The target is an RNase A-like domain-containing protein from Bacillus.

Target sequence: VPGGGLGAHEARGGHLLERHVGKTDEELLQRLESDTRITGASTFTDRATAENIANNVLNNPRNQELIQNWLNNSRNNRPLALPYSGNEIIGRGIQRGSTTIEEMTNAKIILKKDANGKFILTGYPN

Starting antibody Fv, each chain numbered sequentially: VH: EVQLLESGGGVVQPGGSLRLSCAASGFTSKNSNENWVRQAPGRGLEWVSAIRSIGGSTYYADSVKGRFTISRDNSKNTLYLQMNSLRAEDTAVYYCAKYKAFDLGYDWVQAIAYWGQGTLVTVSS VL: DIVMTQSPLSLPVTPGEPASISCRSSQSLLALNGYDDVDWYLQKPGQSPQLLIYLNDYRASGVPDRFSGSGSGTDFTLKISRVEAEDVGVYYCMQGFQPPYTFGQGTRLEIK

Folding the sequences together gives this model.
């Protein structure tokens, strides 16, 4: 993963590994109960999967162009969401209002920028 | 399209009881948290109660805690507010209100955006 | 309970001119998820409330871009860049940070 791996991004203030890797069904349900603003909770199957998806997304040339445009736009300080679409199960999650945990093949990787550049803020299957 | 319709309002004496209903229709696959909000005549909005579909946790304003009970019948897609030991200060239009999901691109969040027309509760002797 | 204090409570405006409504909370509304947990509603005469702004500065679907929210922590502002006749009504801020959720007192906007 560009930027020194997911651990390096986490050290800069990201929370992908903390919130979205290897979570149990009980942990997902507890997160939905405690945070009334989120509409779902999900987890990558394991760290190797999360690193593979983040690496794929950040090395995609189309995404690299979007990232550069976003970095150059000094008026936009909101996070940048980069989608991933695939055919293999990469995680699972639950939507608010459901009791069913669903298998997931898609994901988002979310970037944040600061004075030192960009880092992965979070990412999750969806 | 999501539609909410409150019913069960009316005139009741102090100390009496009423049960309000809110029938929901339309597609709402992403939200399940439901609220009651009231507005006394000529006054501002006051949040009253909420229920969450996951776990069924309930929350109440201090002014109604112990007297009001929120509940939901999922088979009828109907929200209820049982109001006991009613007082003159409970006189208000009662709205049911539901969360709507919003896509920020980088996150999905929700906020109260669906409102019924309201039902009037009058507590007077 | 978190107290939400609005000012002004009455706001006469000339059509075409800007308007600004302040909302102050008794404690920080900045949640651990990074959002300021304040929403803004408009209640037009004879109508139910409608959501204008959620989480401080996000416009709800269908809300004109002349409406904007700003602020952080305990001090929040709703701005209307050019007031139109259809903007009359009572404006409320609401904290969604923790139960019991609470509204401001309301600001009545009128055309003078």
């Amino acid at each position: 993963v560009p930027g020194g791996g997911l651990g390096a991004h986490e050290a800069r203030g990201g929370h992908l590994l903390e919130r979205h890797v290897g979570k149990t069904d009980e942990e997902l349900l507890q997160r939905l109960e405690s945070d009334t603003r989120i509409t779902g909770a999900s987890t990558f199957t394991d760290r190797a999967t999360a690193e593979n998806i983040a690496n794929n997304v950040l090395n995609n040339p189309r995404n690299q162009e979007l990232i550069q445009n976003w970095l150059n736009n000094s008026r936009n300080n909101r996070p940048l969401a980069l989608p991933y679409s695939g055919n293999e199960i990469i995680g699972r999650g639950i939507q608010r209002g459901s009791t069913t945990i669903e298998e997931m093949t898609n994901a988002k990787i979310i970037l944040k920028k600061d004075a030192n550049g960009k880092f992965i803020l979070t990412g999750y299957p969806n | 399209e999501v539609q909410l319709l409150e019913s069960g309002g009316g005139v009741v004496q102090p100390g009496g009881s009423l049960r309000l209903s809110c029938a929901a229709s339309g597609f709402t696959s992403k939200n399940s948290n439901e609220n009651w909000v009231r507005q006394a005549p000529g006054r501002g909005l006051e949040w009253v109660s909420a229920i969450r579909s996951i776990g069924g946790s309930t929350y109440y304003a201090d002014s109604v805690k112990g007297r009001f009970t929120i509940s939901r019948d999922n088979s009828k897609n109907t929200l209820y507010l049982q109001m006991n030991s009613l007082r003159a200060e409970d006189t208000a239009v009662y709205y049911c209100a539901k969360y709507k999901a919003f896509d920020l691109g980088y996150d999905w969040v929700q906020a109260i955006a669906y409102w019924g027309q309201g039902t009037l509760v009058t507590v007077s002797s | 309970d978190i107290v939400m204090t609005q000012s002004p409570l009455s706001l006469p405006v000339t059509p075409g001119e800007p308007a600004s409504i302040s909302c102050r909370s008794s404690q920080s509304l900045l949640a651990l998820n990074g959002y300021d947990d304040v929403d803004w509603y408009l209640q037009k005469p004879g109508q139910s409330p409608q959501l204008l702004i959620y989480l401080n500065d996000y416009r709800a679907s269908g809300v004109p871009d002349r409406f904007s929210g700003s602020g952080s922590g305990t001090d929040f502002t709703l701005k209307i860049s050019r007031v139109e006749a259809e903007d009359v009504g009572v404006y409320y801020c609401m904290q969604g940070f923790q139960p019991p959720y609470t509204f401001g007192q309301g600001t009545r906007l009128e055309i003078k």

All structures and outcomes here come from a predictive model rather than measurement, and real binding may differ.

## Trial 1

Q: Heavy-chain K30A (CDR-H1) and D103T (CDR-H3) replace a lysine grazing target R96 and an aspartate without steady contact. True or false: predicted binding roughly matches the incumbent, our best design so far, here the starting antibody?

A: False; it is predicted to bind worse. The model cannot place it confidently, and neither replacement can be singled out.

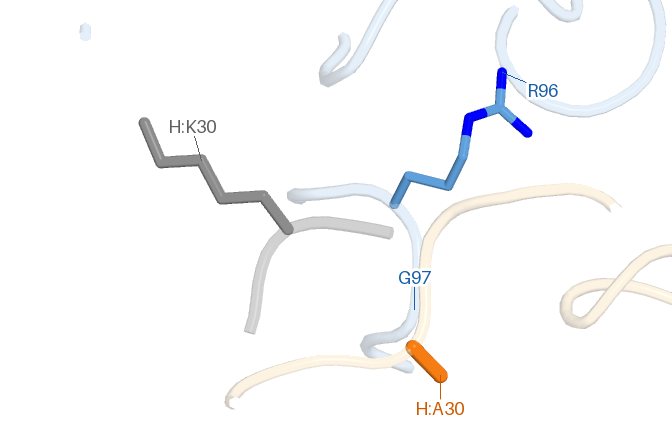
Heavy-chain K30A overlaid on the earlier pose near target R96 and G97, with the old side chain gray, the new orange and target residues blue. In every panel, a dashed line is a polar contact in that particular model; some don't hold up in repeat predictions, and the text doesn't count them.

## Trial 2

Q: Heavy-chain Y59 (CDR-H2) brushes target E33. Would ordering Y59R give me a better predicted binder?

A: No, a worse one is expected. Although arginine could complement glutamate, no reliable pose emerges, leaving the cause unclear.

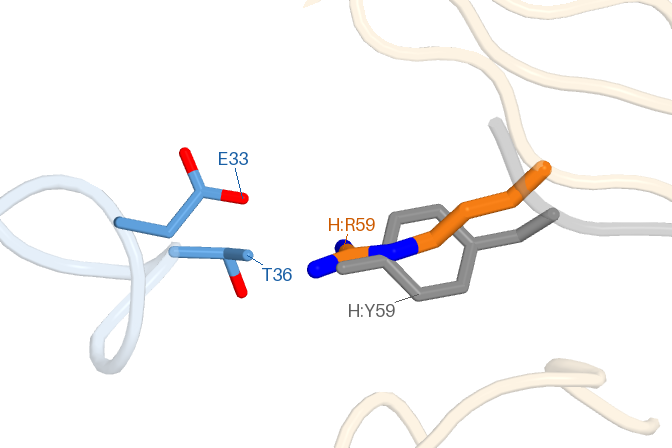
Heavy-chain Y59R with target E33 and T36.

## Trial 3

Q: Heavy-chain I54 (CDR-H2) skims target E33, G97 and S98, while light-chain D39 (CDR-L1) salt-bridges target R37. Would you keep or drop a variant with heavy-chain I54R and light-chain D39Q?

A: Drop it; predicted binding suffers and the pose is uncertain. Neutral glutamine cannot form that salt bridge, though either replacement could be responsible.

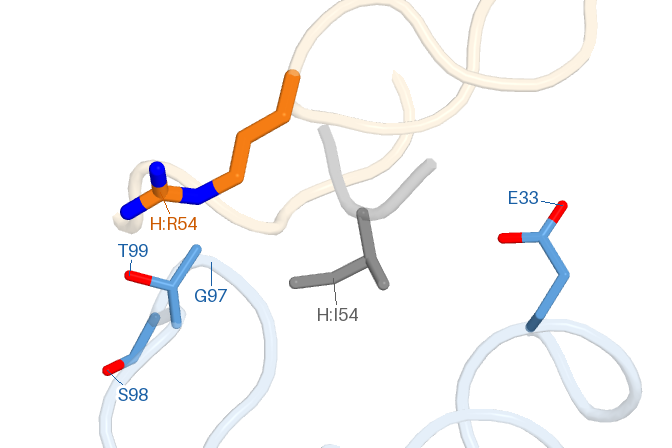
Heavy-chain I54R overlaid on the earlier pose near target E33, G97 and S98.

## Trial 4

Q: Heavy-chain S32 (CDR-H1) lightly touches target R96 and G97. Does S32D gain or lose predicted affinity?

A: It loses predicted affinity. Without a trustworthy pose the reason is unknown, but a nearby opposite charge apparently guarantees nothing.

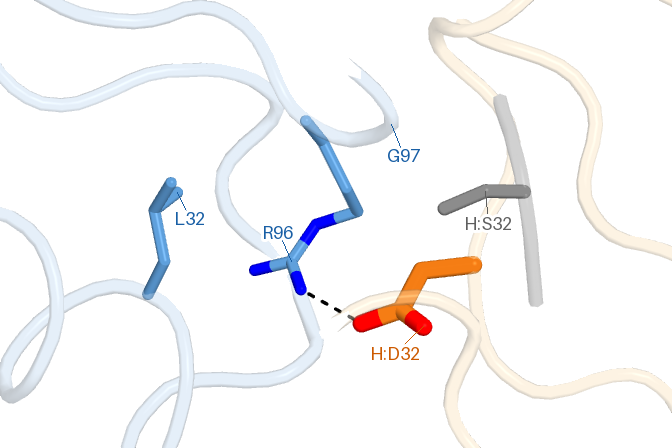
Heavy-chain S32D with target L32, R96 and G97.

## Trial 5

Q: In CDR-H3, heavy-chain W108 rests against target T39, and V109 grazes target R37 and T39. Is predicted binding impaired by W108S with V109N?

A: Yes, it is impaired in the model, which finds no convincing pose. Trading two hydrophobic side chains for polar ones may weaken packing or unsettle the loop.

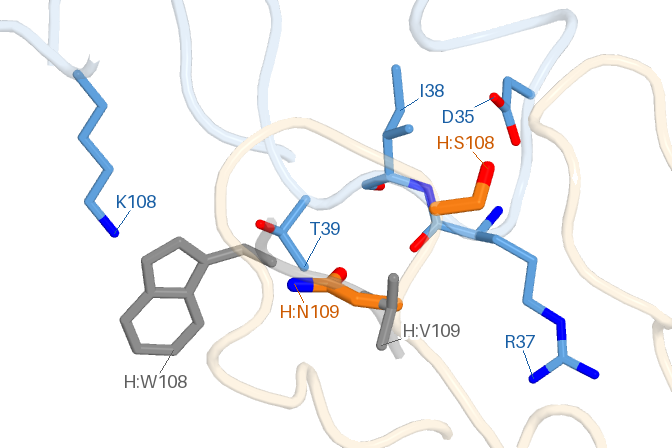
Heavy-chain W108S and V109N overlaid on the earlier pose near target R37, I38 and T39.

## Trial 6

Q: Heavy-chain G55 (CDR-H2) has no steady target contact. How does G55R fare against the incumbent?

A: It fares far better in the prediction and becomes the incumbent. The arginine salt-bridges target E26, lies against target E33 and hydrogen-bonds to it through its backbone. Heavy-chain R52, S53 and I54 gain hydrogen bonds to target S34, R96 and E33, respectively. Heavy-chain G105 and light-chain Y58 lose theirs to target K108 and R78. The gain probably reflects the whole loop settling against this acidic helix.

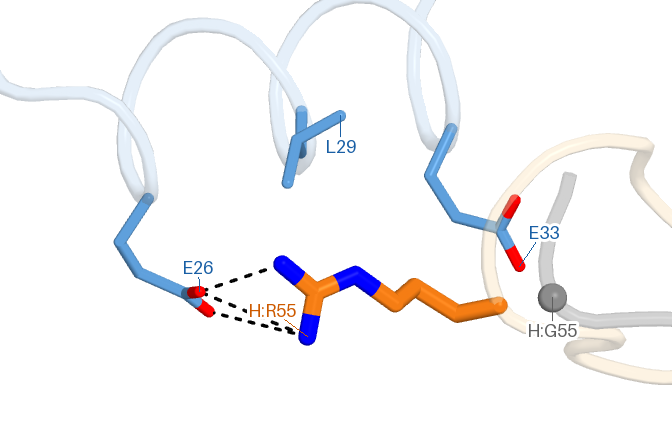
Heavy-chain G55R with target E26, L29 and E33.

## Trial 7

Q: Heavy-chain R52 (CDR-H2) hydrogen-bonds to the backbone of target E33 and S34 and presses on E33 and T36. Light-chain L32 (CDR-L1) brushes target H15 and R19. True or false: heavy-chain R52I with light-chain L32S leaves predicted binding about equal?

A: False; predicted binding is worse. The serine hydrogen-bonds to target R19, but the isoleucine only packs against target E33, and neighboring contacts loosen. Losing arginine's hydrogen bonds is the likelier cause, though it is not tested alone.

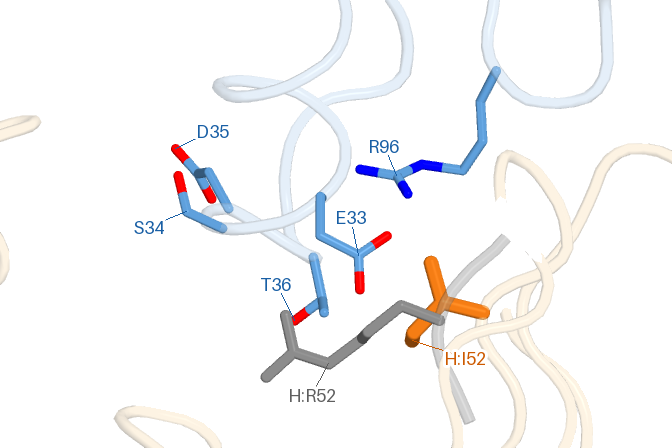
Heavy-chain R52I with target E33, S34 and T36.

## Trial 8

Q: Heavy-chain R55 pairs with target E26 and contacts E33, while light-chain Y58 (CDR-L2) leans on target R78. Would heavy-chain R55L with light-chain Y58H give me a better predicted binder?

A: No, a roughly equivalent one is expected, so the incumbent stays. The leucine packs against target Q30 and E33 and keeps the backbone hydrogen bond, while the histidine scarcely reaches target R78. This suggests that covering the helix can substitute for the salt bridge, although the second replacement clouds the comparison.

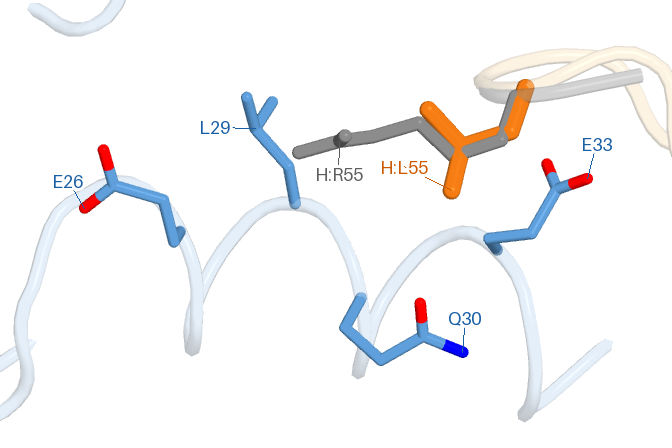
Heavy-chain R55L with target E26, Q30 and E33.

## Trial 9

Q: Light-chain P99 (CDR-L3) makes no lasting target contact. Would you keep or drop P99Y?

A: Drop it; modelled binding suffers. The tyrosine only grazes target T36. Light-chain Y101 and heavy-chain G105 gain hydrogen bonds to target T36 and K108, while heavy-chain G56 loses one to target E33. Proline's rigidity may help shape the loop.

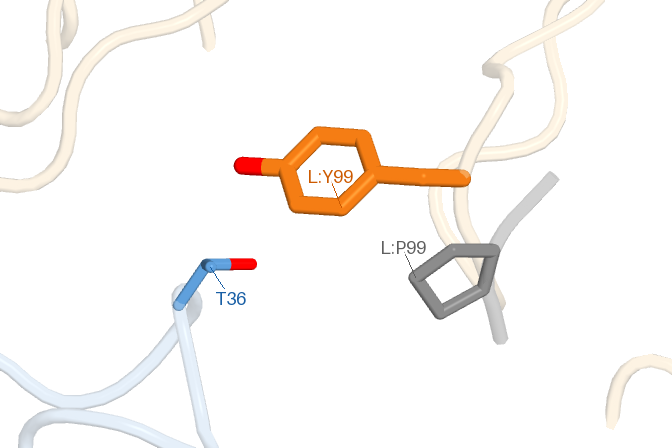
Light-chain P99Y with target T36.

## Trial 10

Q: Heavy-chain V109 (CDR-H3) just reaches target R37 and T39. Does V109L gain or lose predicted affinity?

A: It loses predicted affinity. Leucine makes the same faint contacts, and hydrogen bonds to target G97 and R19 appear elsewhere, so the contacts do not explain the loss.

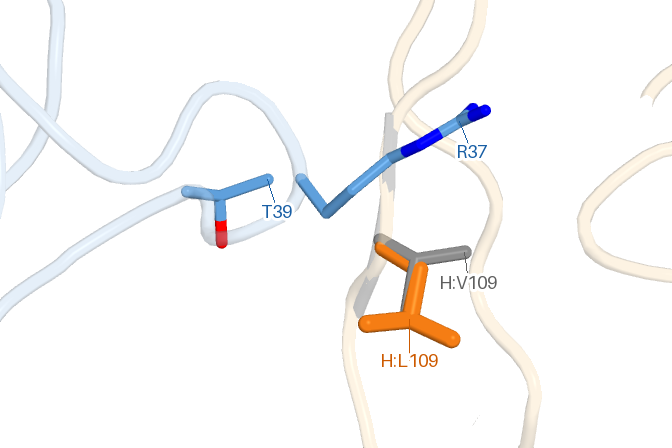
Heavy-chain V109L with target R37 and T39.

## Trial 11

Q: Heavy-chain Q110 (CDR-H3) hydrogen-bonds to target T36's backbone, bonds to target R37 through its own backbone, and packs against both and target R96. Is predicted binding impaired by Q110L?

A: Not at all; it is predicted to improve, and this variant becomes the incumbent. Leucine gives up target T36 but keeps the backbone bonds and nestles against target R37, T39 and R96. Heavy-chain W108 leaves target T39, while heavy-chain Y106 and D107 gain hydrogen bonds to target K108 and Y124. Leucine plausibly suits the nonpolar parts of the surrounding threonine and arginines.

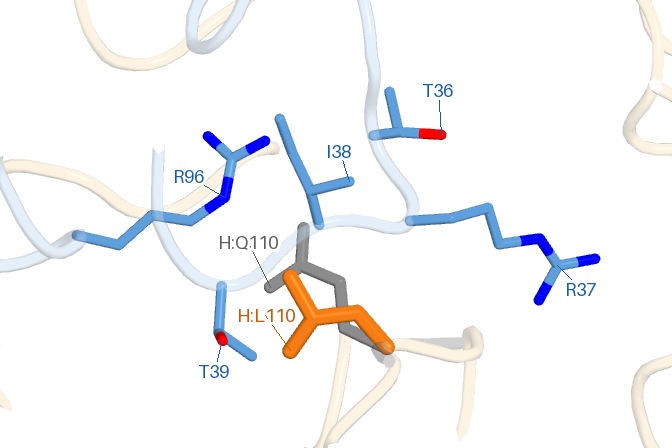
Heavy-chain Q110L with target T36, R37, T39 and R96.

## Trial 12

Q: Heavy-chain N33 (CDR-H1) skims target T36 and R96. How does N33P compare with the incumbent?

A: It fares worse in the model. Proline makes no steady contact, and heavy-chain D107 loses its bond to target Y124, although heavy-chain W108 returns to target T39. Proline's constrained backbone may disturb the neighboring loops.

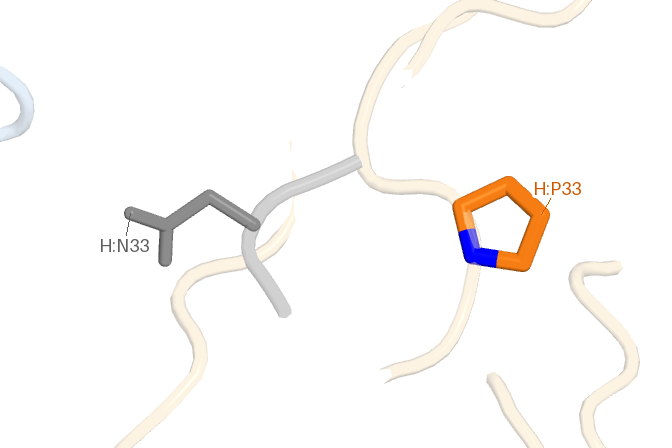
Heavy-chain N33P, with the old binder overlaid on the new pose and no target residue close enough to draw.

## Trial 13

Q: Heavy-chain G105 (CDR-H3) now has no stable target contact. True or false: G105D is predicted to bind about as well as the incumbent?

A: False; predicted binding is far worse, with no dependable pose. The loop may need glycine's flexibility or lack room for a charged side chain.

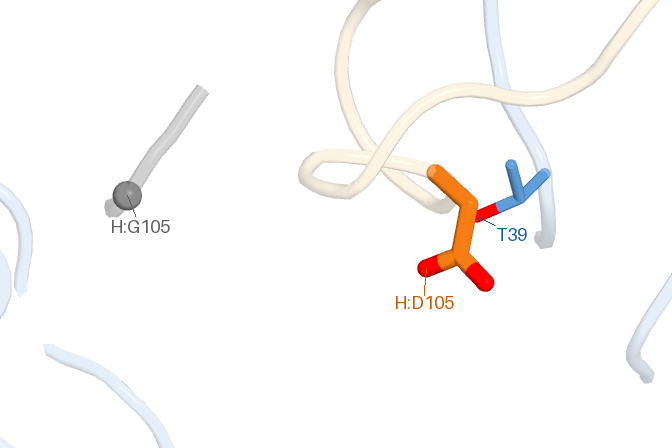
Heavy-chain G105D overlaid on the earlier pose near target T39.

## Trial 14

Q: Heavy-chain D107 (CDR-H3) hydrogen-bonds to target Y124. Would ordering D107G give me a better predicted binder?

A: No, about the same is expected, and the incumbent stays. Glycine hardly touches target Y124. Heavy-chain Y106 loses its bond to target K108, and heavy-chain S57 its packing against target E33, while heavy-chain W108 regains target T39. The aspartate's bond seems dispensable.

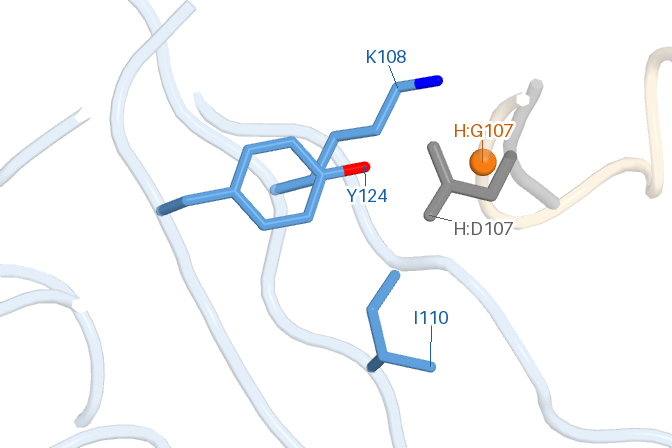
Heavy-chain D107G with target K108, I110 and Y124.

## Trial 15

Q: Heavy-chain I54 now sits against target L29, L32 and E33, with a backbone hydrogen bond to E33. Light-chain L32's backbone bonds to target H15. Would you keep or drop heavy-chain I54T with light-chain L32P?

A: Keep it; predicted binding improves, making it the incumbent. Threonine, branched like isoleucine, preserves those contacts, while the proline's backbone bonds to target R19 instead. A smaller side chain by the helix or a stiffer CDR-L1 could help, but their contributions cannot be separated.

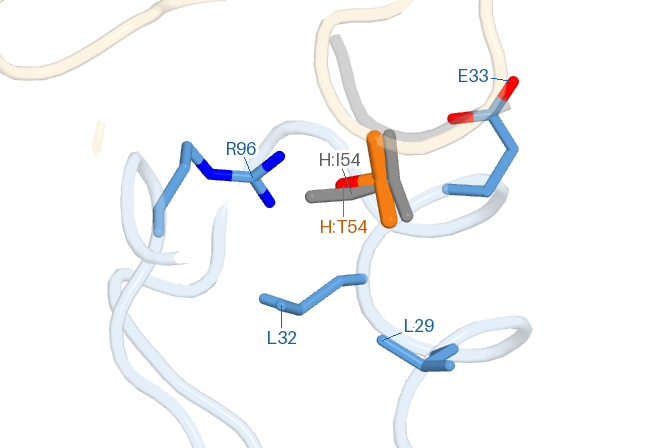
Heavy-chain I54T with target L29, L32, E33 and R96.

## Trial 16

Q: Heavy-chain K30 brushes target G97, while heavy-chain T54 packs against target L29, L32 and E33. Does K30L with T54D gain or lose predicted affinity?

A: It loses a great deal of predicted affinity. The leucine packs and backbone-bonds with target G97. The aspartate salt-bridges target R96 but sits near the like-charged target E33. Heavy-chain R55 loses its salt bridge, and both it and G56 lose their bonds to target E33. Repulsion probably dislodges CDR-H2, though K30L may contribute.

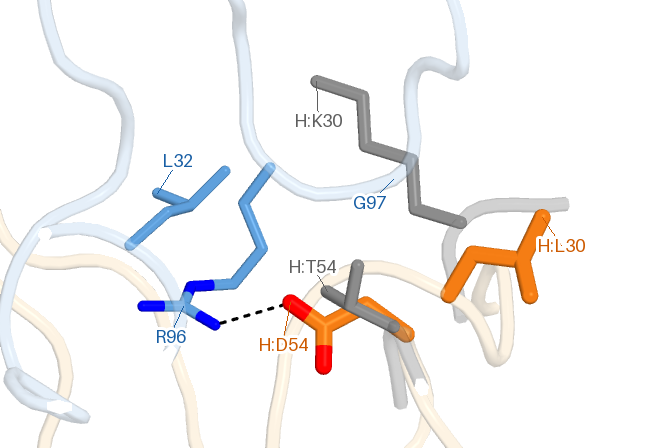
Heavy-chain T54D and K30L near target L32, R96 and G97, with the old binder overlaid on the new pose.

## What the target wants

The best design comes from trial 15 and carries heavy-chain I54T, G55R and Q110L with light-chain L32P. It has a confidently modelled interface and is predicted to bind far better than the start.

Final sequence: VH: EVQLLESGGGVVQPGGSLRLSCAASGFTSKNSNENWVRQAPGRGLEWVSAIRSTRGSTYYADSVKGRFTISRDNSKNTLYLQMNSLRAEDTAVYYCAKYKAFDLGYDWVLAIAYWGQGTLVTVSS VL: DIVMTQSPLSLPVTPGEPASISCRSSQSLLAPNGYDDVDWYLQKPGQSPQLLIYLNDYRASGVPDRFSGSGSGTDFTLKISRVEAEDVGVYYCMQGFQPPYTFGQGTRLEIK

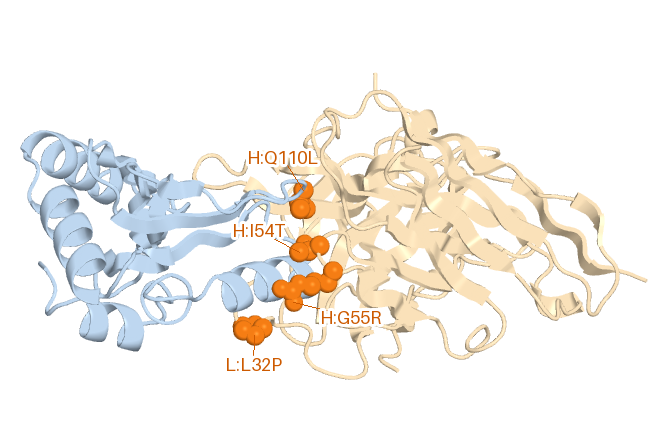
The final complex, with the target pale blue, the binder pale orange and side chains that differ from the start as orange spheres.

The predictions favor a CDR-H2 that hugs the helix around target E33. That means hydrogen-bonding arginine at heavy-chain 52, a compact uncharged residue at 54, and arginine, or perhaps leucine, at 55. They also favor leucine at heavy-chain 110 against target R37, T39 and R96. Light-chain D37 and D39 supply negative charge for target R37, and heavy-chain Y106 covers target P79 and I110, although none of these is tested alone.

The predictions discourage acid at heavy-chain 54, and charges added merely because an opposite charge lies nearby. They also favor leaving heavy-chain N33, G105 and V109 and light-chain P99 alone, since even residues with little target contact may hold the loops in shape.